Nanobody Edits Against a DUF721 Domain

The target is a DUF721 domain-containing protein from a Saprospiraceae bacterium, possibly one domain of a longer chain. The site is a mostly helical surface, with hydrophobic side chains set among polar and charged ones.

Target sequence: MRKSNDQTLKDVLKEFVEQKKFKTRLSAKKLEALWHELFGALAGQYTEKVVYYNEIMTVHLSSSSLRKELMLNKPLILTQLNSRLKDQQVRDIEFR

Starting nanobody: EVQLVESGGGLVQAGGSLRLSCVASGINFIFAIYAWYRQPPGNERDWVATIFGFFTSYADSVKGRFTVSRDNAKNTLYLQMNSLEPEDTATYYCWDYLSQIWGQGTLVTVSS

The predicted pose of the binder on its target:
């Protein structure tokens, strides 16, 4: 959806920003769905939201004890998450 | 390579108690997240409880009656079921979140 070289700089930047916004929201929604697939009812009961930015997945949780255990096991969780992804990789996962 | 084997099911009177075991092999038990699920006759599997390190969580229908625990030396997950009701009749399964592997199930029948 990029225009020719004759586009104004503003038009090109606007289209780039809108495309990045859409891709970011789509990626976060996909990762949230995967999170719920992996953790089932546990995710449904304790997950407040999932955010994805700059290849970092952030999971907001309503339980501090669950957050602590997830943080202690981050490498295993990240490995399992990435094993379910085909064309993208999450570089790091944060639990807040 | 991962295997989960449940045991301890059987027939028990309402109000009684039963302890289920799930023995895990082929995985690092101390770094795993485990759950108990149950499948009542003719229904889908329902989540019962989760254990992950010191974190535990329970479905509302079993809170206060069921306790999940683990013994890392034996690679065994336990479900202590107290104050059993006929509605607790189901095949009980253990589940490993990380490997996505189910056990074979153990049948619990609670008679009134």
């Amino acid at each position: 959806m990029r225009k020719s070289n004759d586009q104004t700089l503003k038009d090109v930047l606007k289209e780039f920003v809108e495309q990045k916004k859409f891709k970011t929201r789509l990626s976060a929604k996909k990762l949230e769905a995967l999170w719920h697939e992996l953790f089932g009812a546990l995710a449904g009961q304790y997950t407040e939201k999932v955010v994805y930015y700059n290849e970092i997945m952030t999971v907001h949780l309503s339980s501090s004890s669950l957050r602590k255990e997830l943080m202690l096991n981050k490498p295993l969780i990240l490995t399992q998450l990435n094993s379910r992804l085909k064309d993208q990789q999450v570089r790091d996962i944060e639990f807040r | 390579e991962v295997q989960l084997v449940e045991s301890g099911g059987g027939l028990v009177q309402a109000g009684g108690s039963l302890r289920l075991s799930c023995v895990a092999s082929g995985i690092n038990f101390i770094f795993a997240i485990y759950a108990w699920y149950r499948q009542p006759p003719g229904n889908e599997r329902d989540w019962v409880a989760t254990i992950f390190g010191f974190f535990t969580s329970y479905a509302d229908s079993v809170k206060g009656r069921f306790t999940v625990s683990r013994d890392n030396a034996k690679n065994t997950l336990y479900l202590q079921m107290n104050s059993l009701e006929p509605e607790d009749t189901a095949t009980y399964y253990c589940w490993d979140y990380l490997s996505q592997i189910w056990g074979q199930g153990t049948l619990v029948t609670v008679s009134s």

Residues are numbered sequentially along each chain, without an antibody numbering scheme. All the structures and binding effects here come from computation, and none has been measured.

At the start, the binder's CDR1 meets the target's F39 and L76, while its framework residue W47 rests on the target's A41. CDR2 covers the target's L42, Y46 and several residues from S65 to N73, and CDR3 reaches L38, F39, L42, L76 and Q80. Every edit is made to the binder and compared with the current lead, initially this starting nanobody.

1. Q: What does Y97D in CDR3 do? A: It is predicted to impair binding. The tyrosine lies against the target's F39 and L42, whereas the aspartate design cannot be placed with confidence. A short, charged side chain is probably a poor substitute for a ring on this hydrophobic patch.

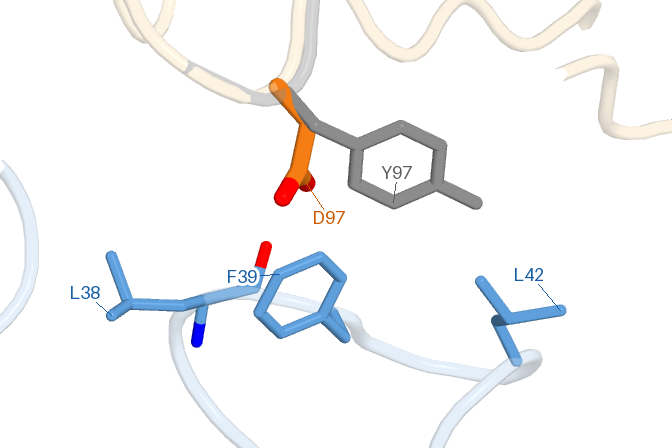
Y97D laid onto the earlier pose, with the old side chain in gray, the new one in orange and the target's L38, F39 and L42 in blue. Each close-up shows one of several predicted models, with close polar atoms joined by dashes; some don't hold up in repeat predictions, and the text doesn't count them.

2. Q: How does T50S in CDR2 fare? A: This design is inferior by the score. T50 rests on the target's L42, and with serine no reliable pose emerges. Serine keeps the hydroxyl but lacks the methyl group, which suggests that this bit of nonpolar surface matters beside the leucine.

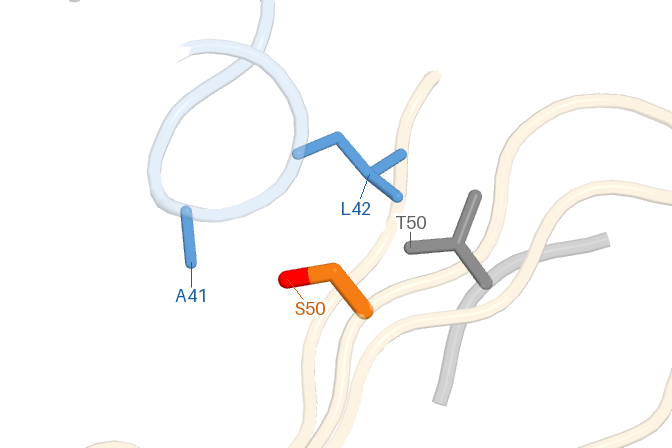
T50S beside the target's A41 and L42.

3. Q: What follows from I33N in CDR1 with F54Y in CDR2? A: The pair is expected to enhance affinity and becomes the current lead. I33 lies on the target's F39, while N33 only grazes N73, and the binder's F52 and W95 take up contact with F39. Y54 keeps the backbone hydrogen bond to the target's E69 and now leans on that residue too. Either edit could be responsible.

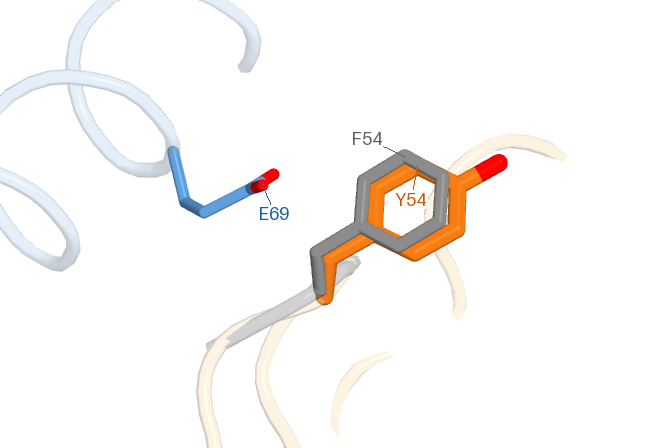
F54Y beside the target's E69.

4. Q: What is the effect of S57L in CDR2? A: It is predicted to destabilize the complex. Serine hydrogen-bonds to the target's Y46. Leucine touches L42, Q45 and Y46, but has no hydroxyl to make that bond. Despite some gains elsewhere, the binder's W47, Y54 and W95 lose contacts with the target's Q45, E69 and F39, respectively. A small polar residue seems to fit better.

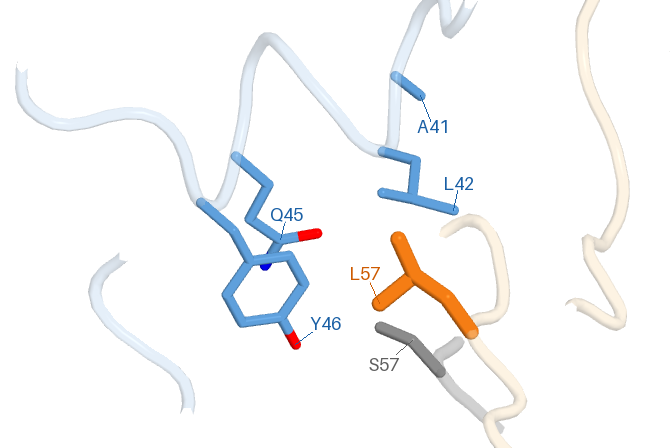
S57L among the target's A41, L42, Q45 and Y46.

5. Q: What about L98F in CDR3? A: This edit is predicted to boost binding, and it joins the current lead. Leucine touches the target's L76 and makes a backbone hydrogen bond to Q80. Phenylalanine spreads across L38, F39, L76 and Q80, with a backbone hydrogen bond to R84. The broad ring probably helps by bridging hydrophobic residues from two helical stretches. The binder's N33 also settles against F39 and hydrogen-bonds to the backbone of L38, although a few other contacts lapse.

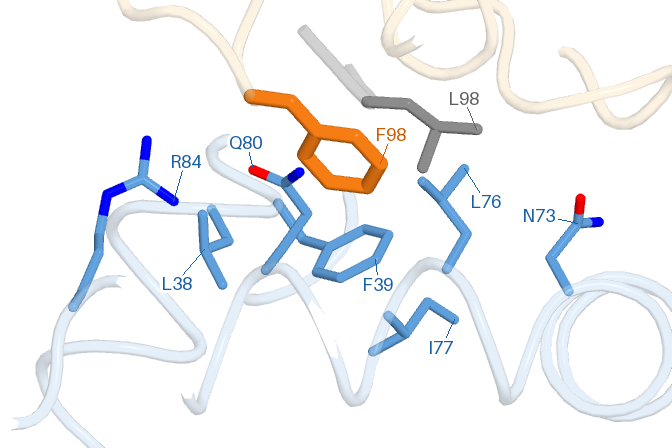
L98F with the target's L38, F39, L76, Q80 and R84.

6. Q: How do N33L in CDR1 and F98N in CDR3 fare together? A: They are expected to reduce affinity sharply. No dependable pose remains. Leucine cannot make N33's side-chain hydrogen bond to the target's L38 backbone, and asparagine cannot cover the hydrophobic surface under F98. Both losses are plausible causes, and this design does not separate them.

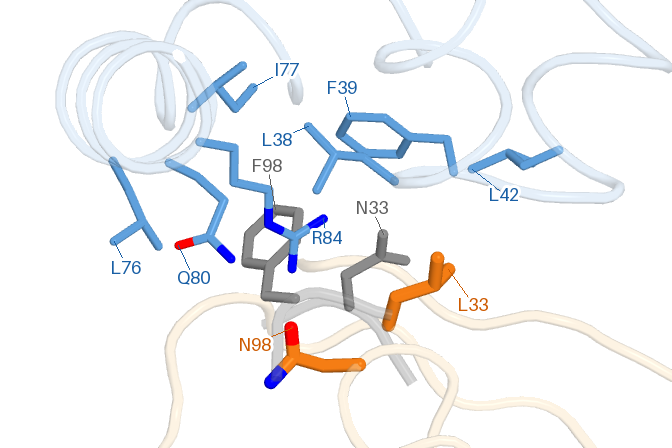
F98N and N33L near the target's L38, F39, L76 and Q80.

7. Q: What happens with F31L and N33A, both in CDR1? A: Predicted binding is about the same, and the current lead stays. Position 31 has no lasting target contact with either side chain. Alanine gives up N33's contacts with the target's L38 and F39, while contacts elsewhere are both gained and lost. N33's hydrogen bond therefore appears dispensable, at least in this combination.

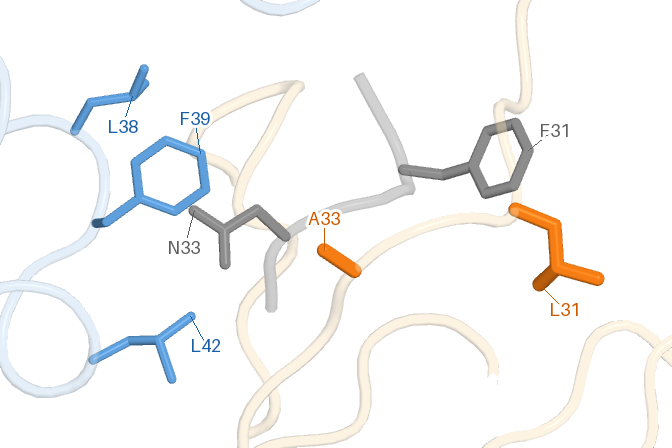
N33A and F31L, with the target's L38, F39 and L42.

8. Q: What comes of F55Y in CDR2 with Y97K in CDR3? A: The design is far inferior by the score. In the current lead, F55 nestles among the target's L42, Y46, S65, L66 and E69, and Y97 lies on L38 and G40. After the edits, the binder's placement is uncertain. A hydroxyl may crowd the first site, or a charge may not suit the second.

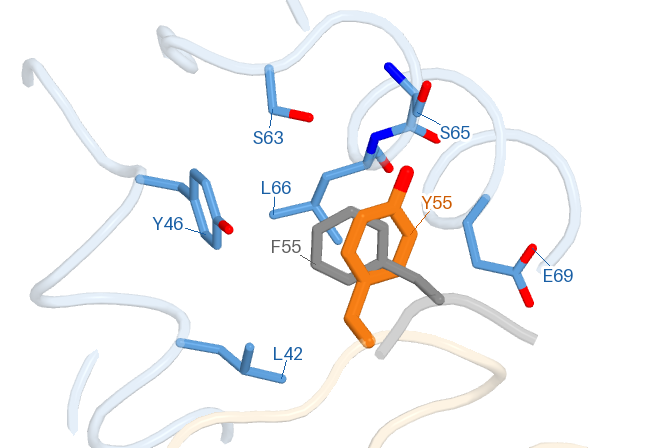
F55Y among the target's L42, Y46, S65, L66 and E69.

9. Q: How does the complex respond to I30F in CDR1 and G53T in CDR2? A: They are predicted to destabilize it. Position 30 makes no consistent contact before or after. G53 just brushes the target's E69, whereas threonine forms backbone and side-chain hydrogen bonds to it. However, the binder's N33 loses L38 and F39, and its F52 trades N73 for L42 and L66. The new bonds may come at the cost of the surrounding fit, though neither edit is isolated.

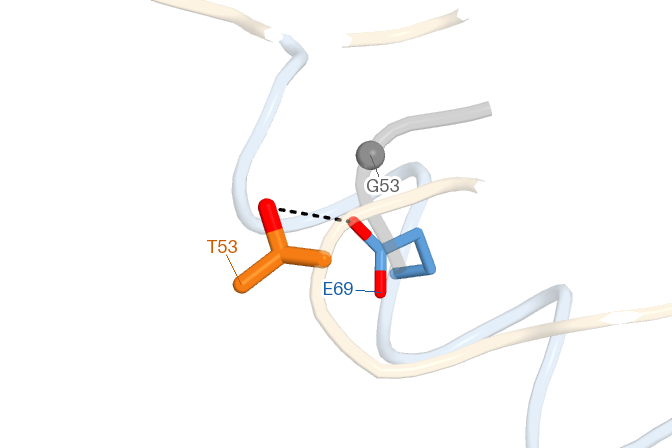
G53T beside the target's E69.

10. Q: What do N33S in CDR1 and F52N in CDR2 do? A: They are predicted to diminish binding greatly. N33 meets the target's L38 and F39, and F52 sits among F39, E69, L70, N73 and I77. The edited binder finds no convincing pose. Since alanine was tolerated at 33 in design 7, losing the ring at 52 is the likelier cause.

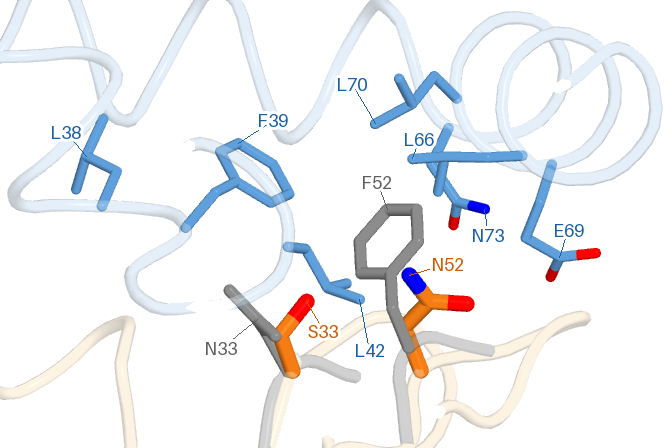
F52N and N33S laid onto the earlier pose, near the target's L38, F39, E69, L70 and N73.

11. Q: And F52W in CDR2 with Y97V in CDR3? A: This pair is predicted to impair binding severely. The model cannot settle on a pose. Tryptophan may be too bulky for the space F52 fills beside the target's F39, L70 and I77, and valine may be too short to replace Y97 over L38 and G40. Their separate effects are unknown.

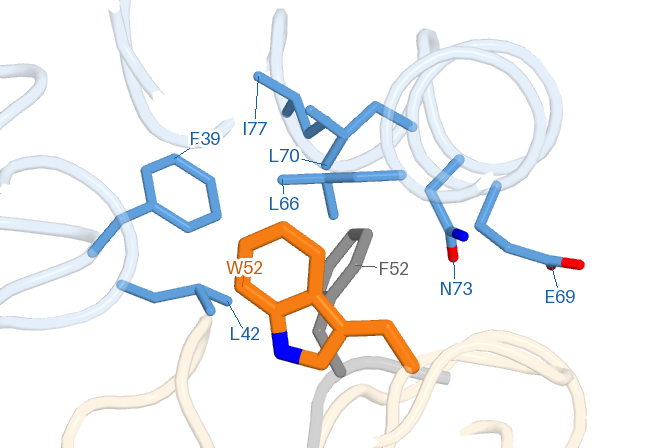
F52W among the target's F39, E69, L70, N73 and I77.

12. Q: Where do F52M and F55W, both in CDR2, leave the design? A: It is much inferior by the score. The two phenylalanines cover adjoining parts of the target and share E69, but their replacements yield no trustworthy pose. Flexible methionine and large tryptophan are both hydrophobic, so shape probably matters in at least one of these positions.

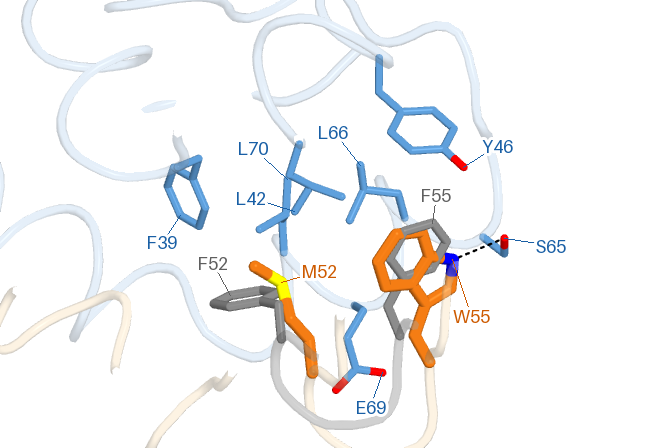
F55W and F52M with the target's F39, L42, Y46, L66, E69 and L70.

13. Q: What does S57E in CDR2 bring? A: It is expected to reduce affinity markedly. In the current lead, serine hydrogen-bonds to the target's Q45 and Y46. Glutamate bonds to Y46 and lies against it, but loses Q45, as does the binder's W47. Given the leucine result, a longer side chain seems unwelcome here, and charge may add to the cost.

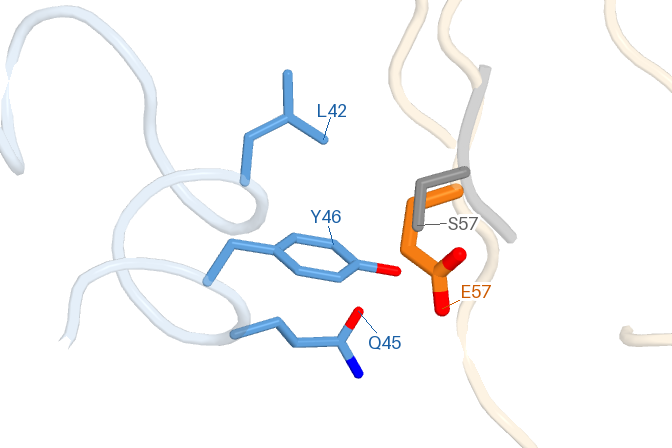
S57E near the target's L42, Q45 and Y46.

14. Q: How does G53P in CDR2 compare? A: It is predicted to diminish binding. Proline, like glycine, only skims the target's E69. As in design 9, the binder's N33 loses L38 and F39, and its F52 exchanges N73 for L42 and L66; this time N33 bonds to N73. The repeated pattern suggests that glycine's small size or backbone freedom helps the loop sit well.

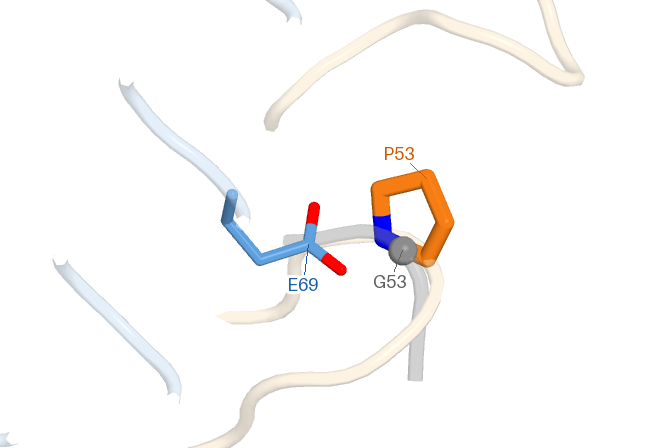
G53P beside the target's E69, with the old binder laid onto the new pose.

15. Q: What results from I30L in CDR1 with F55W in CDR2? A: The pair is predicted to destabilize the complex strongly. Neither residue at 30 stays in touch with the target. Tryptophan keeps all of F55's partners and adds a hydrogen bond to the target's S65, so the contacts do not explain the drop. Strain from the larger ring is possible, as is an indirect effect of I30L.

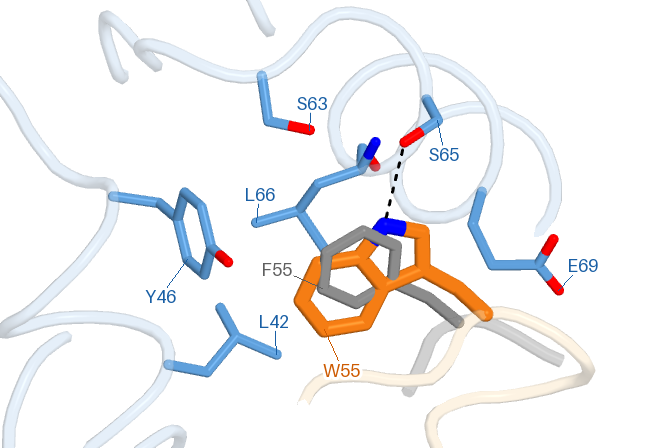
F55W among the target's L42, Y46, S65, L66 and E69.

16. Q: What about S57E in CDR2 with Y97F in CDR3? A: This design is far inferior by the score. Glutamate again keeps the target's Y46 and loses Q45. The ring at 97 moves from L38 and G40 to F39 and L42, while the binder's N33 and F98 both let go of L38. S57E alone already carries a large predicted penalty, so little can be concluded about Y97F.

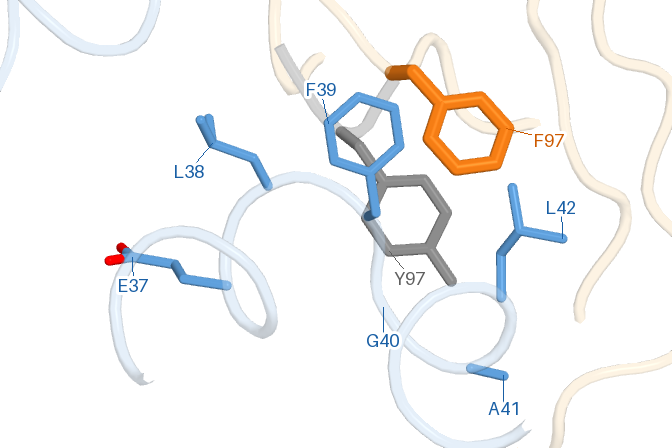
Y97F near the target's L38, F39, G40 and L42.

17. Q: What does Y97K in CDR3 do by itself? A: It is predicted to impair binding heavily. The tyrosine's contacts with the target's L38 and G40 give way to an uncertain pose. With both lysine and aspartate faring poorly, this position seems to favor an uncharged ring. Y97K could also account for design 8, leaving the effect of F55Y open.

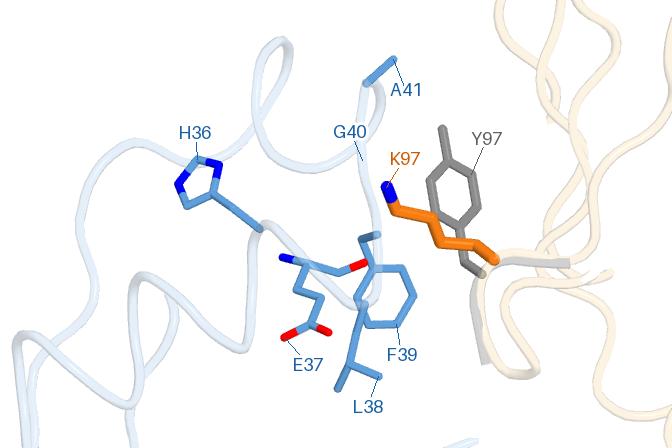
Y97K near the target's L38, F39 and G40.

18. Q: How do F31L in CDR1 and Q100R in CDR3 fare? A: Together they are predicted to improve binding, and they are carried into the current lead. L31 rests on the target's L76, a nonpolar contact that F31 no longer holds. Q100 grazes the target's E37 and R84, while arginine sits close to R84, where like charges would ordinarily repel. The contacts thus offer no clear case for arginine. The leucine contact may help, but F31L brought no predicted gain in design 7, and neither edit can take sole credit.

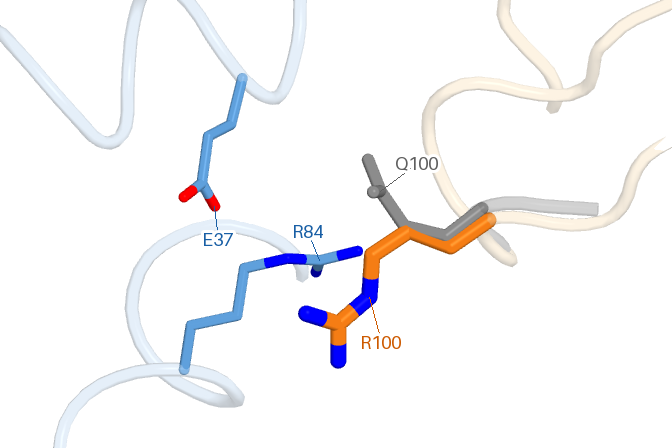
Q100R with the target's E37 and R84.

19. Q: What follows from S57L in CDR2 with Y97D in CDR3? A: They are expected to reduce affinity substantially. Position 57 trades its hydrogen bond to the target's Q45 for a glancing contact with L42. Position 97 goes from covering L38, F39 and G40 to just reaching G40. The binder shifts, and its W47 loses Q45. Each edit was unfavorable alone, so both probably contribute.

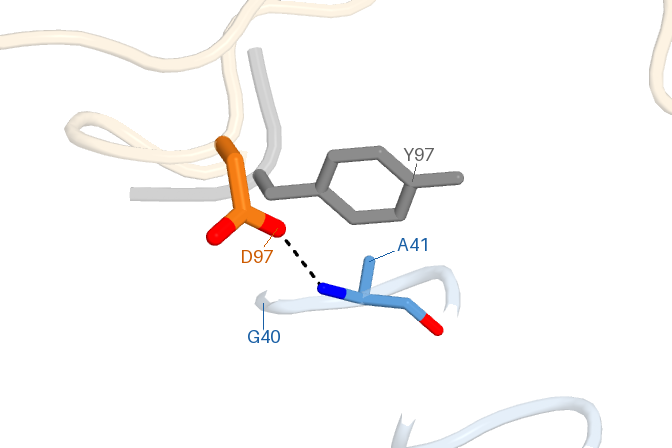
Y97D near the target's G40 and A41, with the old binder laid onto the new pose.

The best design overall is design 18, which carries F31L, I33N, F54Y, L98F and Q100R. It is far superior to the start by the score, and its predicted interface is moderately confident.

Final nanobody: EVQLVESGGGLVQAGGSLRLSCVASGINFILANYAWYRQPPGNERDWVATIFGYFTSYADSVKGRFTVSRDNAKNTLYLQMNSLEPEDTATYYCWDYFSRIWGQGTLVTVSS

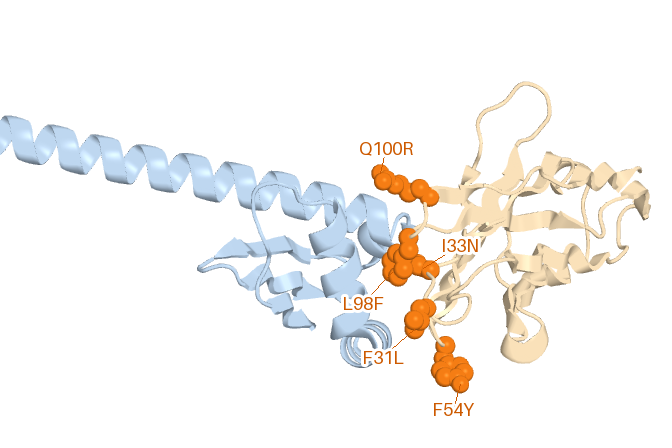
The whole final complex, with the target in pale blue, the binder in pale orange and the side chains that differ from the start as orange spheres.

For this target, the predictions favor aromatic side chains over the hydrophobic parts of the helices. The clearest evidence is in CDR3, where the binder's F98 spans the target's L38, F39 and L76, and its Y97 covers L38, F39 and G40. In CDR2, F52 sits against the target's F39, L70 and I77, and F55 against L42, Y46 and L66. Phenylalanine looks the safest choice at both, although neither was changed alone.

Around these rings, the predictions favor small binder residues: threonine at 50 against the target's L42, glycine at 53 in the loop, and serine at 57 to hydrogen-bond near Q45 and Y46. The binder's L31, N33, Y54 and R100 belong to favorable pairs, but their individual value is unresolved.

The predictions argue against charge at 97, long side chains at 57, proline at 53 and removing the methyl group at 50. They also discourage adding bulk just to gain contacts, since several designs make new hydrogen bonds and are still expected to bind less well.